# Reading a Minibinder Interface, One Change at a Time

## The starting design and how it sat

Our target was a bacterial protein annotated as an SMP-30/gluconolactonase/LRE-like region domain, and the chain shown may be only one domain of it.

Target sequence: MGTTNDMRCDSEGNLYVTRYGKGTIAVLSPAGQLQEEIPLQGKNPTNIAFGGPEGRTAFVTVGDRGCIEAFRTRHPGRSWILLHPDLHDD

The binder was a 90-residue minibinder, built mostly of helices with one short strand at its front end.

Starting binder sequence: SLFVLPLSNKVAKAFMEALSEVAERYPDIDSPKEYLKAMADILAKKLGISSEKLFDKLEELRKKKPFTDGEDSFDPVMLALLAYINKLVN

A model of the two together, with the target as the first chain:
Amino acid sequence: MGTTNDMRCDSEGNLYVTRYGKGTIAVLSPAGQLQEEIPLQGKNPTNIAFGGPEGRTAFVTVGDRGCIEAFRTRHPGRSWILLHPDLHDD
Amino acid sequence: SLFVLPLSNKVAKAFMEALSEVAERYPDIDSPKEYLKAMADILAKKLGISSEKLFDKLEELRKKKPFTDGEDSFDPVMLALLAYINKLVN
Repeated sequence: MGTTNDMRCDSEGNLYVTRYGKGTIAVLSPAGQLQEEIPLQGKNPTNIAFGGPEGRTAFVTVGDRGCIEAFRTRHPGRSWILLHPDLHDD
Repeated sequence: SLFVLPLSNKVAKAFMEALSEVAERYPDIDSPKEYLKAMADILAKKLGISSEKLFDKLEELRKKKPFTDGEDSFDPVMLALLAYINKLVN
């Protein structure tokens, strides 16, 4: 079983988890509650990273399709917000 | 909304690494143009391509779809640059 589960947090503590084999990104609240399941076109997401000039694009490598898929997020990635403190008022 | 871009594993890995490096090395970038130039420079170095060649390609792409304020030009230009890189190295 290829259980490569890469994970990234956004600035609000939501966790984006690659679901290898299921072809989704699960979005969990800071309390661990499933908030959303984002369908991908491929089945085997392997890595996820935030980017773009505002940090609000999630990029996902998808091994079975030899591609990158992307989607917009409501909040920037956590590592991005730590490097841009002006966007983190609290 | 999702988009999908076929990329070889080598180019995809370099791209995902470049996202992290831009956030780390250039925390003050706040324009799509400078973000794209930083990404192009790092990708060129990781993949053994002339940075000047990628900068020239970015300028060509900008002429076809000039940047406006905000995010409206970043995704199409980044995708086009990645497709160009992928063809160039594969």

In the starting model, the binder's first strand ran beside a target strand. Backbone hydrogen bonds joined binder F3 to target A70, L5 to I68 and L7 to G66, while the side chains of L2 and V4 rested on target F71 and on Q41, C67 and E69. Helix 1 of the binder laid F15, M16 and L19 over a greasy patch around target I48, A49 and F59. Helix 2 brought P32 and Y35 to target G52 and P53, with a hydrogen bond from the Y35 side chain to the backbone of G52. Helix 4 added F74, near G52, P53 and F59, and D75, in a salt bridge with target R72.

Every structure and every outcome here was computed, not measured at the bench.

## F3→M + Y26→E

On the matter of F3→M + Y26→E, binding was predicted to suffer badly against the parent sequence, which stayed in place. M3 kept both the backbone bond and the side-chain contact with target A70. Residue 26, late in helix 1, had no lasting target contact before or after. The contacts do not explain the size of the loss; losing the aromatic ring at position 3 may have contributed.

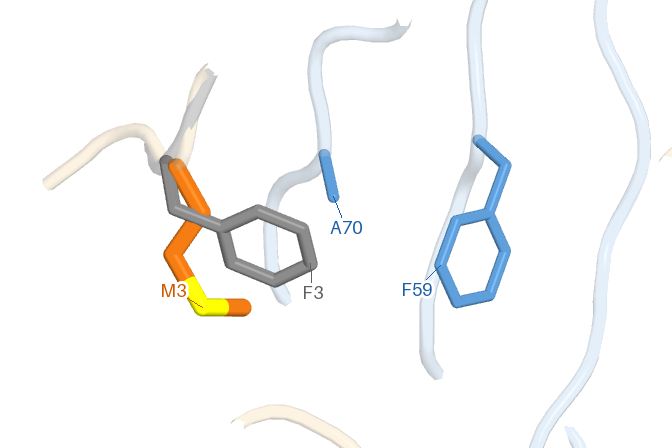
Close-up of F3→M, with the old side chain in gray, the new one in orange, and target residues F59 and A70 in blue. Dashes in these pictures mark polar contacts in a single prediction; the description keeps to bonds found in a majority of the models.

## L5→A + P27→L

With L5→A + P27→L installed, the mutant was predicted to prove a far inferior binder, so the parent sequence was kept. A5 still made its backbone bond to target I68, and residue 27, at the end of helix 1, reached nothing steady in either form. D75 gained a hydrogen bond to target T57, but F3 lost its side-chain contact with A70. Alanine is much smaller than leucine, and that lost bulk in the strand is one possible reason.

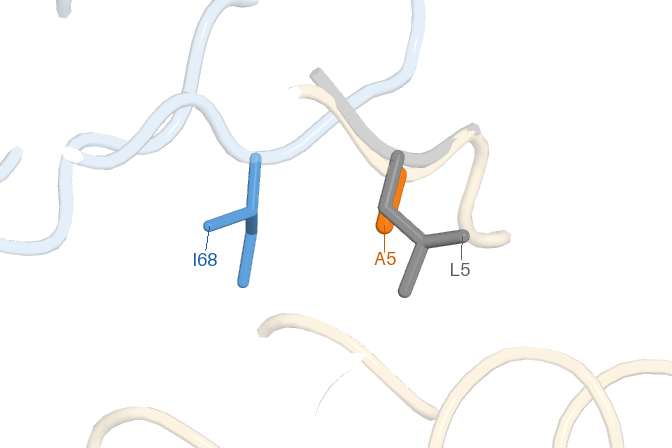
Close-up of L5→A, with target residue I68.

## S1→A + L5→F

The log entry for S1→A + L5→F would read: binder likely much looser than the running best. The parent sequence carried on. Residue 1 only grazed target A70 and F71 before, and A1 did much the same, grazing R72 as well. F5 kept the backbone bond to target I68. The listed contacts therefore leave the result unexplained, though phenylalanine is bulkier than leucine and may have fitted poorly.

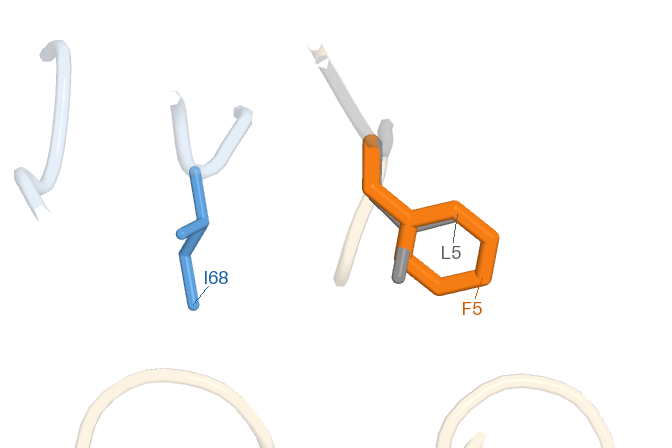
Close-up of L5→F, with target residue I68.

## L2→V + P27→Y

As far as binding the target went, L2→V + P27→Y was predicted to be strongly detrimental, and it was not carried forward. On paper the contacts grew. V2 stayed on target F71 and gained a backbone bond with A70, while Y27 reached target L83 and made a backbone bond to H84. New contacts evidently did not guarantee a better prediction, and these do not tell us why it fell.

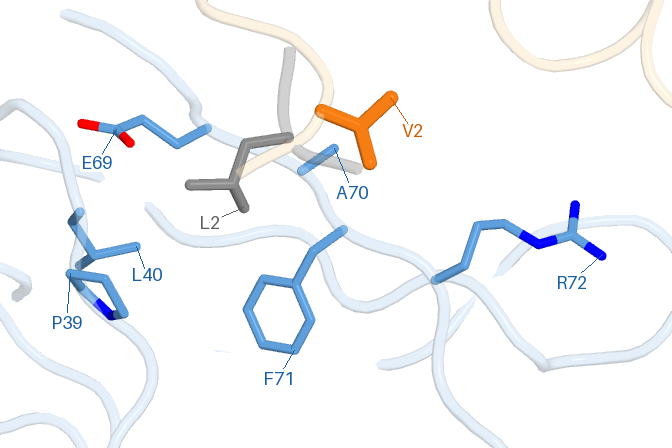
Close-up of L2→V, with target residues P39, L40, E69, A70, F71 and R72.

## Y26→I + P27→G

Y26→I + P27→G was worth a look, because it was predicted to improve binding to the target. This mutant became the new parent sequence. Y26 had touched nothing steadily; I26 now rested on target W80 and L83. G27 merely brushed L83, and the neighboring A23 came to sit against W80. The likely reason is greasy surface meeting greasy surface, although the two changes were never separated.

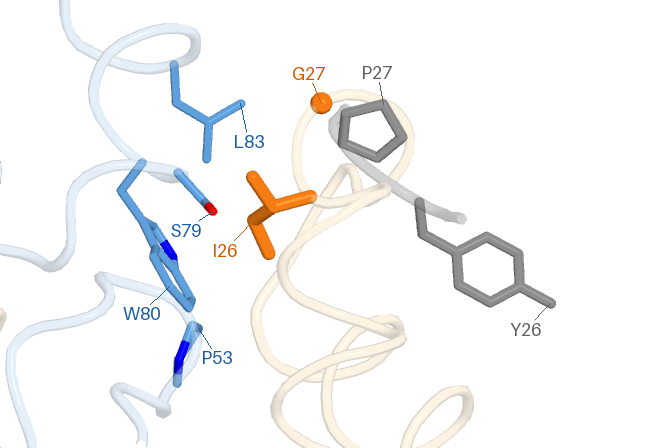
Close-up of Y26→I + P27→G, with the old binder laid onto the new pose and target residues P53, S79, W80 and L83.

## L2→I + A23→L

On the matter of L2→I + A23→L, binding was predicted to suffer plainly, and the parent sequence held. L2 had by now formed a backbone bond with target A70; I2 lost it, touching E69 and F71 instead. L23 kept W80 and added L83. Meanwhile F3 let go of target F59 and A70. The inference is that the extra helix contact did not repay what loosened along the strand.

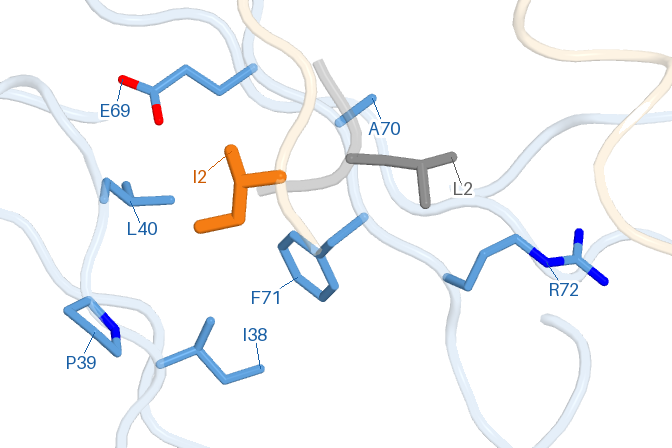
Close-up of L2→I, with target residues I38, P39, L40, E69, A70, F71 and R72.

## S1→M + I26→M

With S1→M + I26→M installed, the mutant was predicted to prove a far inferior binder, and the parent sequence stayed. M26 held on to target W80 but lost L83. M1 still only skimmed the target, around A70, F71 and R72. L2 swapped its backbone bond with A70 for side-chain contact, F3 left F59, and Y35 picked up W80. Methionine is greasy too, so greasiness alone was apparently not enough at position 26.

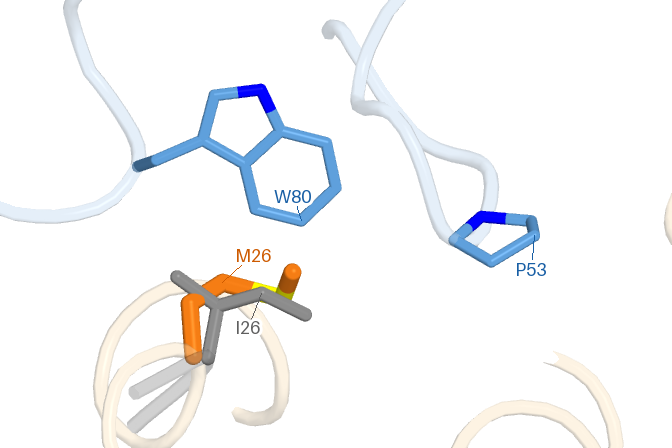
Close-up of I26→M, with the old binder laid onto the new pose and target residues P53 and W80.

## L5→Y + Y35→T

The log entry for L5→Y + Y35→T would read: binder likely much looser than the running best. The parent sequence was retained. Before the change, L5 had its backbone bond to target I68, and Y35 held G52 and P53. Afterward the model settled on no trustworthy arrangement, so there were no new contacts to read. Threonine is smaller than tyrosine and has no ring, which may have cost the hold on P53.

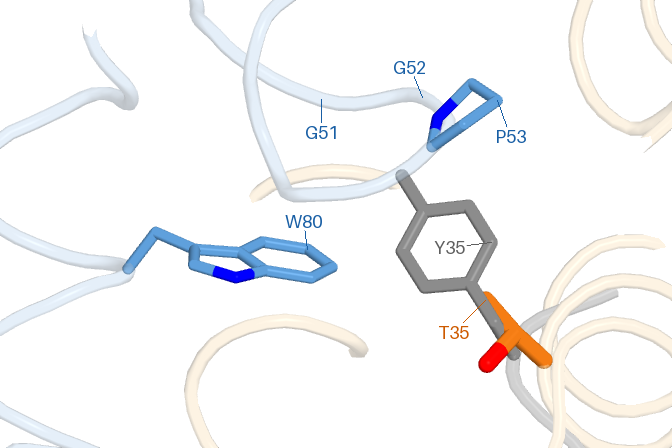
Close-up of Y35→T, with target residues G51, G52, P53 and W80.

## L2→F + E71→F

As far as binding the target went, L2→F + E71→F was predicted to be strongly detrimental, and the parent sequence went on unchanged. F2 spread over target I38, P39, L40 and F71, but its backbone bond with A70 was gone, and both F3 and F74 lost target F59. In the loop before helix 4, E71 had only grazed target E54, and F71 of the binder found no steady partner. Perhaps the larger ring at position 2 disturbed the strand.

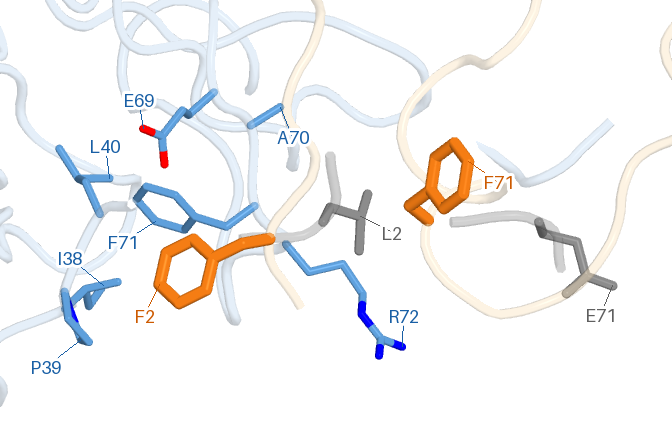
Close-up of L2→F + E71→F, with target residues I38, P39, L40, E69, A70, F71 and R72.

## I26→K + G70→D

I26→K + G70→D was worth a look, because it was predicted to impair binding to the target severely. The parent sequence remained. K26 still lay against target L83 but no longer against W80, and F3 lost F59. Residue 70, in a loop, met nothing steady either way. A charged lysine probably suited this greasy corner less well than isoleucine.

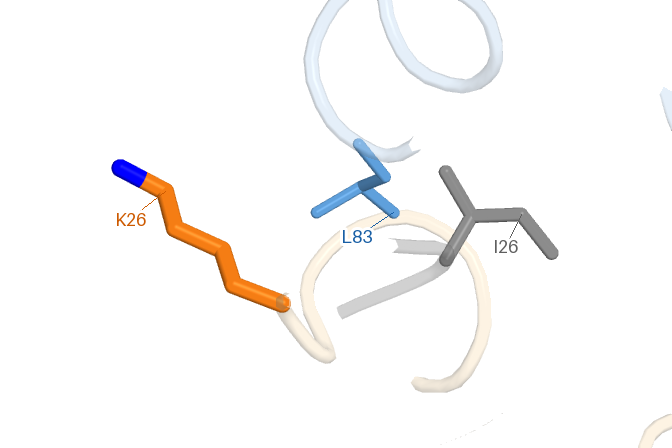
Close-up of I26→K, with the old binder laid onto the new pose and target residue L83.

## F3→L + A12→L

On the matter of F3→L + A12→L, binding was predicted to suffer plainly, and nothing was carried forward. L3 kept its backbone bond and side-chain contact with target A70 but gave up F59. On helix 1, L12 widened A12's contact with I68 to include G66 and C67, and I26 gained S79. One inference is that leucine, lacking phenylalanine's ring, was a weaker partner for aromatic F59.

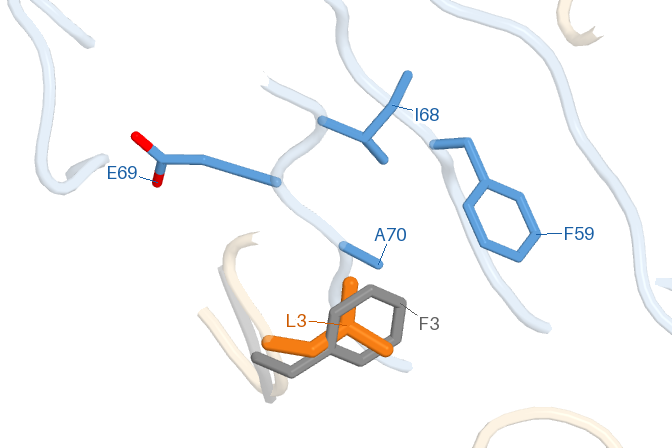
Close-up of F3→L, with target residues F59, I68, E69 and A70.

## L7→V + F74→M

With L7→V + F74→M installed, the mutant was predicted to prove a superior binder, and it became the new parent sequence. V7 kept the backbone bond to target G66 and the contact with I68, and added C67. M74 traded G52 and F59 for P53. Around them, D75 took up a hydrogen bond to T57 and M78 moved onto F59, while F3 left F59. Better-spread contacts may explain the gain, but which change earned it is unknown.

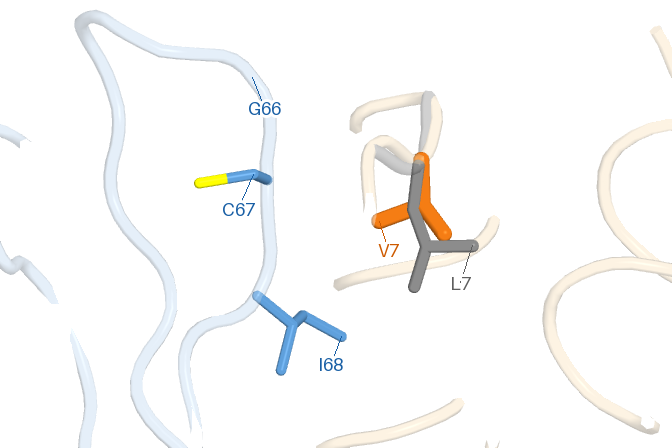
Close-up of L7→V, with target residues G66, C67 and I68.

## L2→I + V4→L

The log entry for L2→I + V4→L would read: binder likely on par with the running best. With no predicted gain, the parent sequence was kept. I2 loosened its hold on target F71 to a light touch shared with P39, E69 and A70. L4 still covered Q41, C67 and E69, exactly as V4 had. The binder's D72 lost its salt bridge with target R72, yet the prediction hardly moved. These are all greasy side chains of similar size, which may be why.

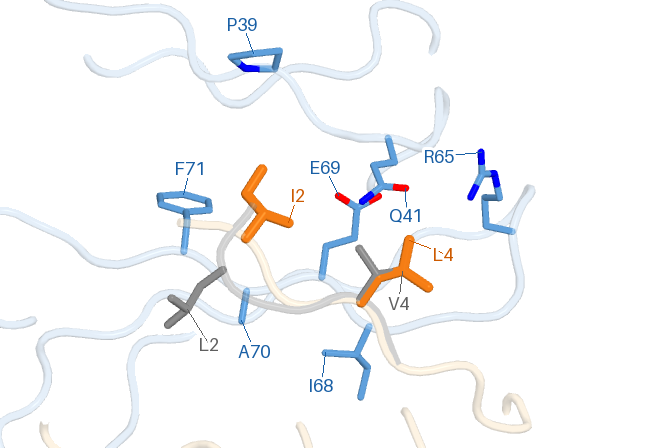
Close-up of L2→I + V4→L, with target residues P39, Q41, R65, I68, E69, A70 and F71.

## A23→G + I29→T

As far as binding the target went, A23→G + I29→T was predicted to be strongly detrimental, and the parent sequence stood. A23 had rested on target W80; G23 only brushed L83, and I26 lost W80 too. Residue 29, in the loop after helix 1, had no steady contact before or after. Glycine has no side chain to offer W80, a plausible part of the loss.

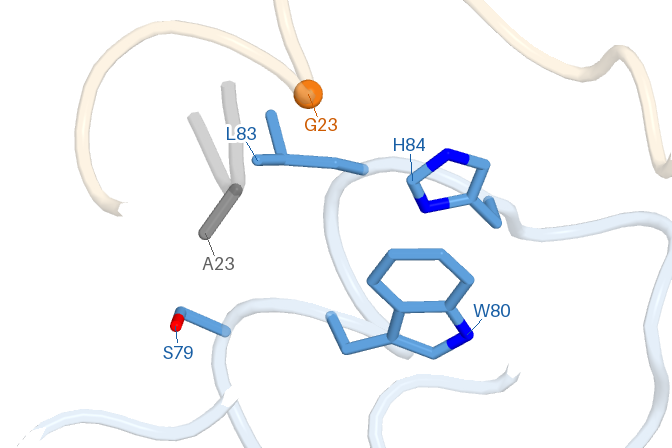
Close-up of A23→G, with target residues S79, W80, L83 and H84.

## F3→Y + F15→D

F3→Y + F15→D was worth a look, because it was predicted to impair binding to the target severely. The parent sequence stayed. F3 had its backbone bond with target A70, and F15 sat on F59 and I68. The mutant gave no dependable pose, so its contacts could not be compared. A negative charge at position 15, facing that greasy pair, is the likeliest culprit.

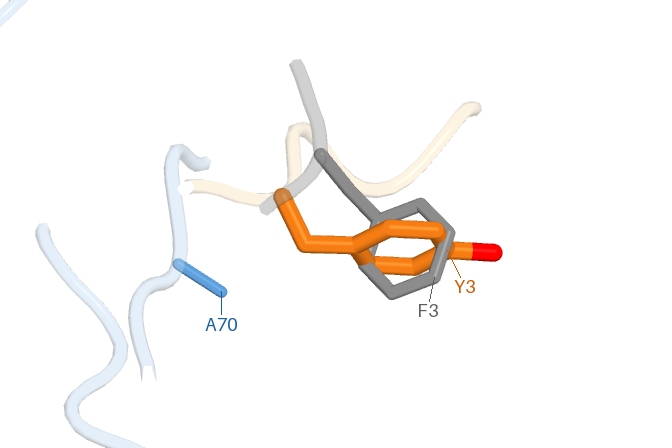
Close-up of F3→Y, with target residue A70.

## A23→L + Y35→K

On the matter of A23→L + Y35→K, binding was predicted to suffer badly, and the parent sequence was not replaced. L23 kept target W80 and added L83, but I26 lost W80. K35 gave up tyrosine's hydrogen bond to the G52 backbone and its contact with P53, only grazing G52 and W80. L19 and M78 also lost contacts, with A49 and F59. Lysine has no aromatic ring to lay on P53, which may be part of the story.

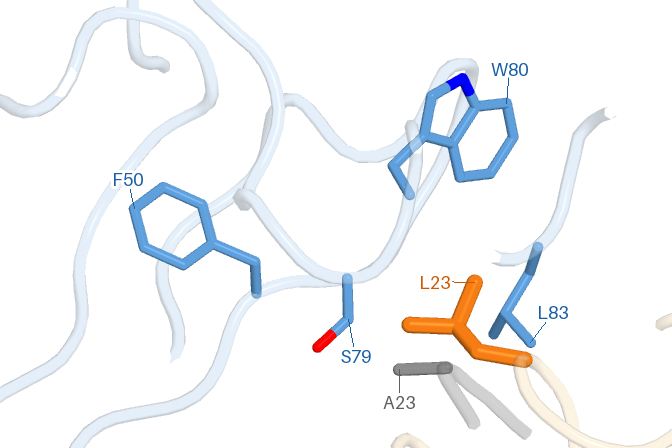
Close-up of A23→L, with target residues F50, S79, W80 and L83.

## Where the design ended

The best design overall was the parent sequence left by L7→V + F74→M, which also carried Y26→I + P27→G. It was predicted to bind far better than the start, with a confidently modelled interface.

Final binder sequence: SLFVLPVSNKVAKAFMEALSEVAERIGDIDSPKEYLKAMADILAKKLGISSEKLFDKLEELRKKKPFTDGEDSMDPVMLALLAYINKLVN

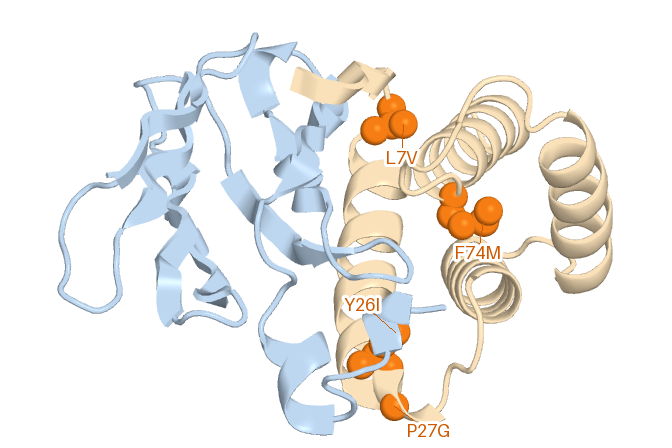
The whole final complex, with the target in pale blue, the binder in pale orange, and side chains that differ from the start as orange spheres.

## What this target wants from a binder

The predictions favored a greasy strand paired with target residues 66 to 70. Leucine at position 5 looked best left alone: alanine, phenylalanine and tyrosine all came with large predicted losses, though always beside a second change. Phenylalanine at position 3 was also favored over methionine, leucine and tyrosine, with the same caveat. Position 2 seemed to want leucine. Isoleucine was tolerated in one pairing but not another, and valine and phenylalanine appeared only in losing pairs. At position 7, valine did well alongside F74→M.

On helix 1, F15, M16 and L19 covered the greasy patch around target F59, and the predictions gave no encouragement to a charge at position 15. Farther along, target W80 and L83 favored isoleucine at position 26, ahead of methionine or lysine. Position 23 seemed to want something small but not absent: alanine stayed, while glycine and leucine each appeared only in losing pairs.

Near target G52 and P53, tyrosine at position 35 was favored for its ring and its hydrogen bond; threonine and lysine both came with large losses. Methionine at position 74 fitted beside P53, at least together with valine at position 7.

The broader caution is about counting contacts. Several mutants gained them and were still predicted to bind worse, so the predictions favored keeping the strand and the Y35 anchor intact before reaching for more surface.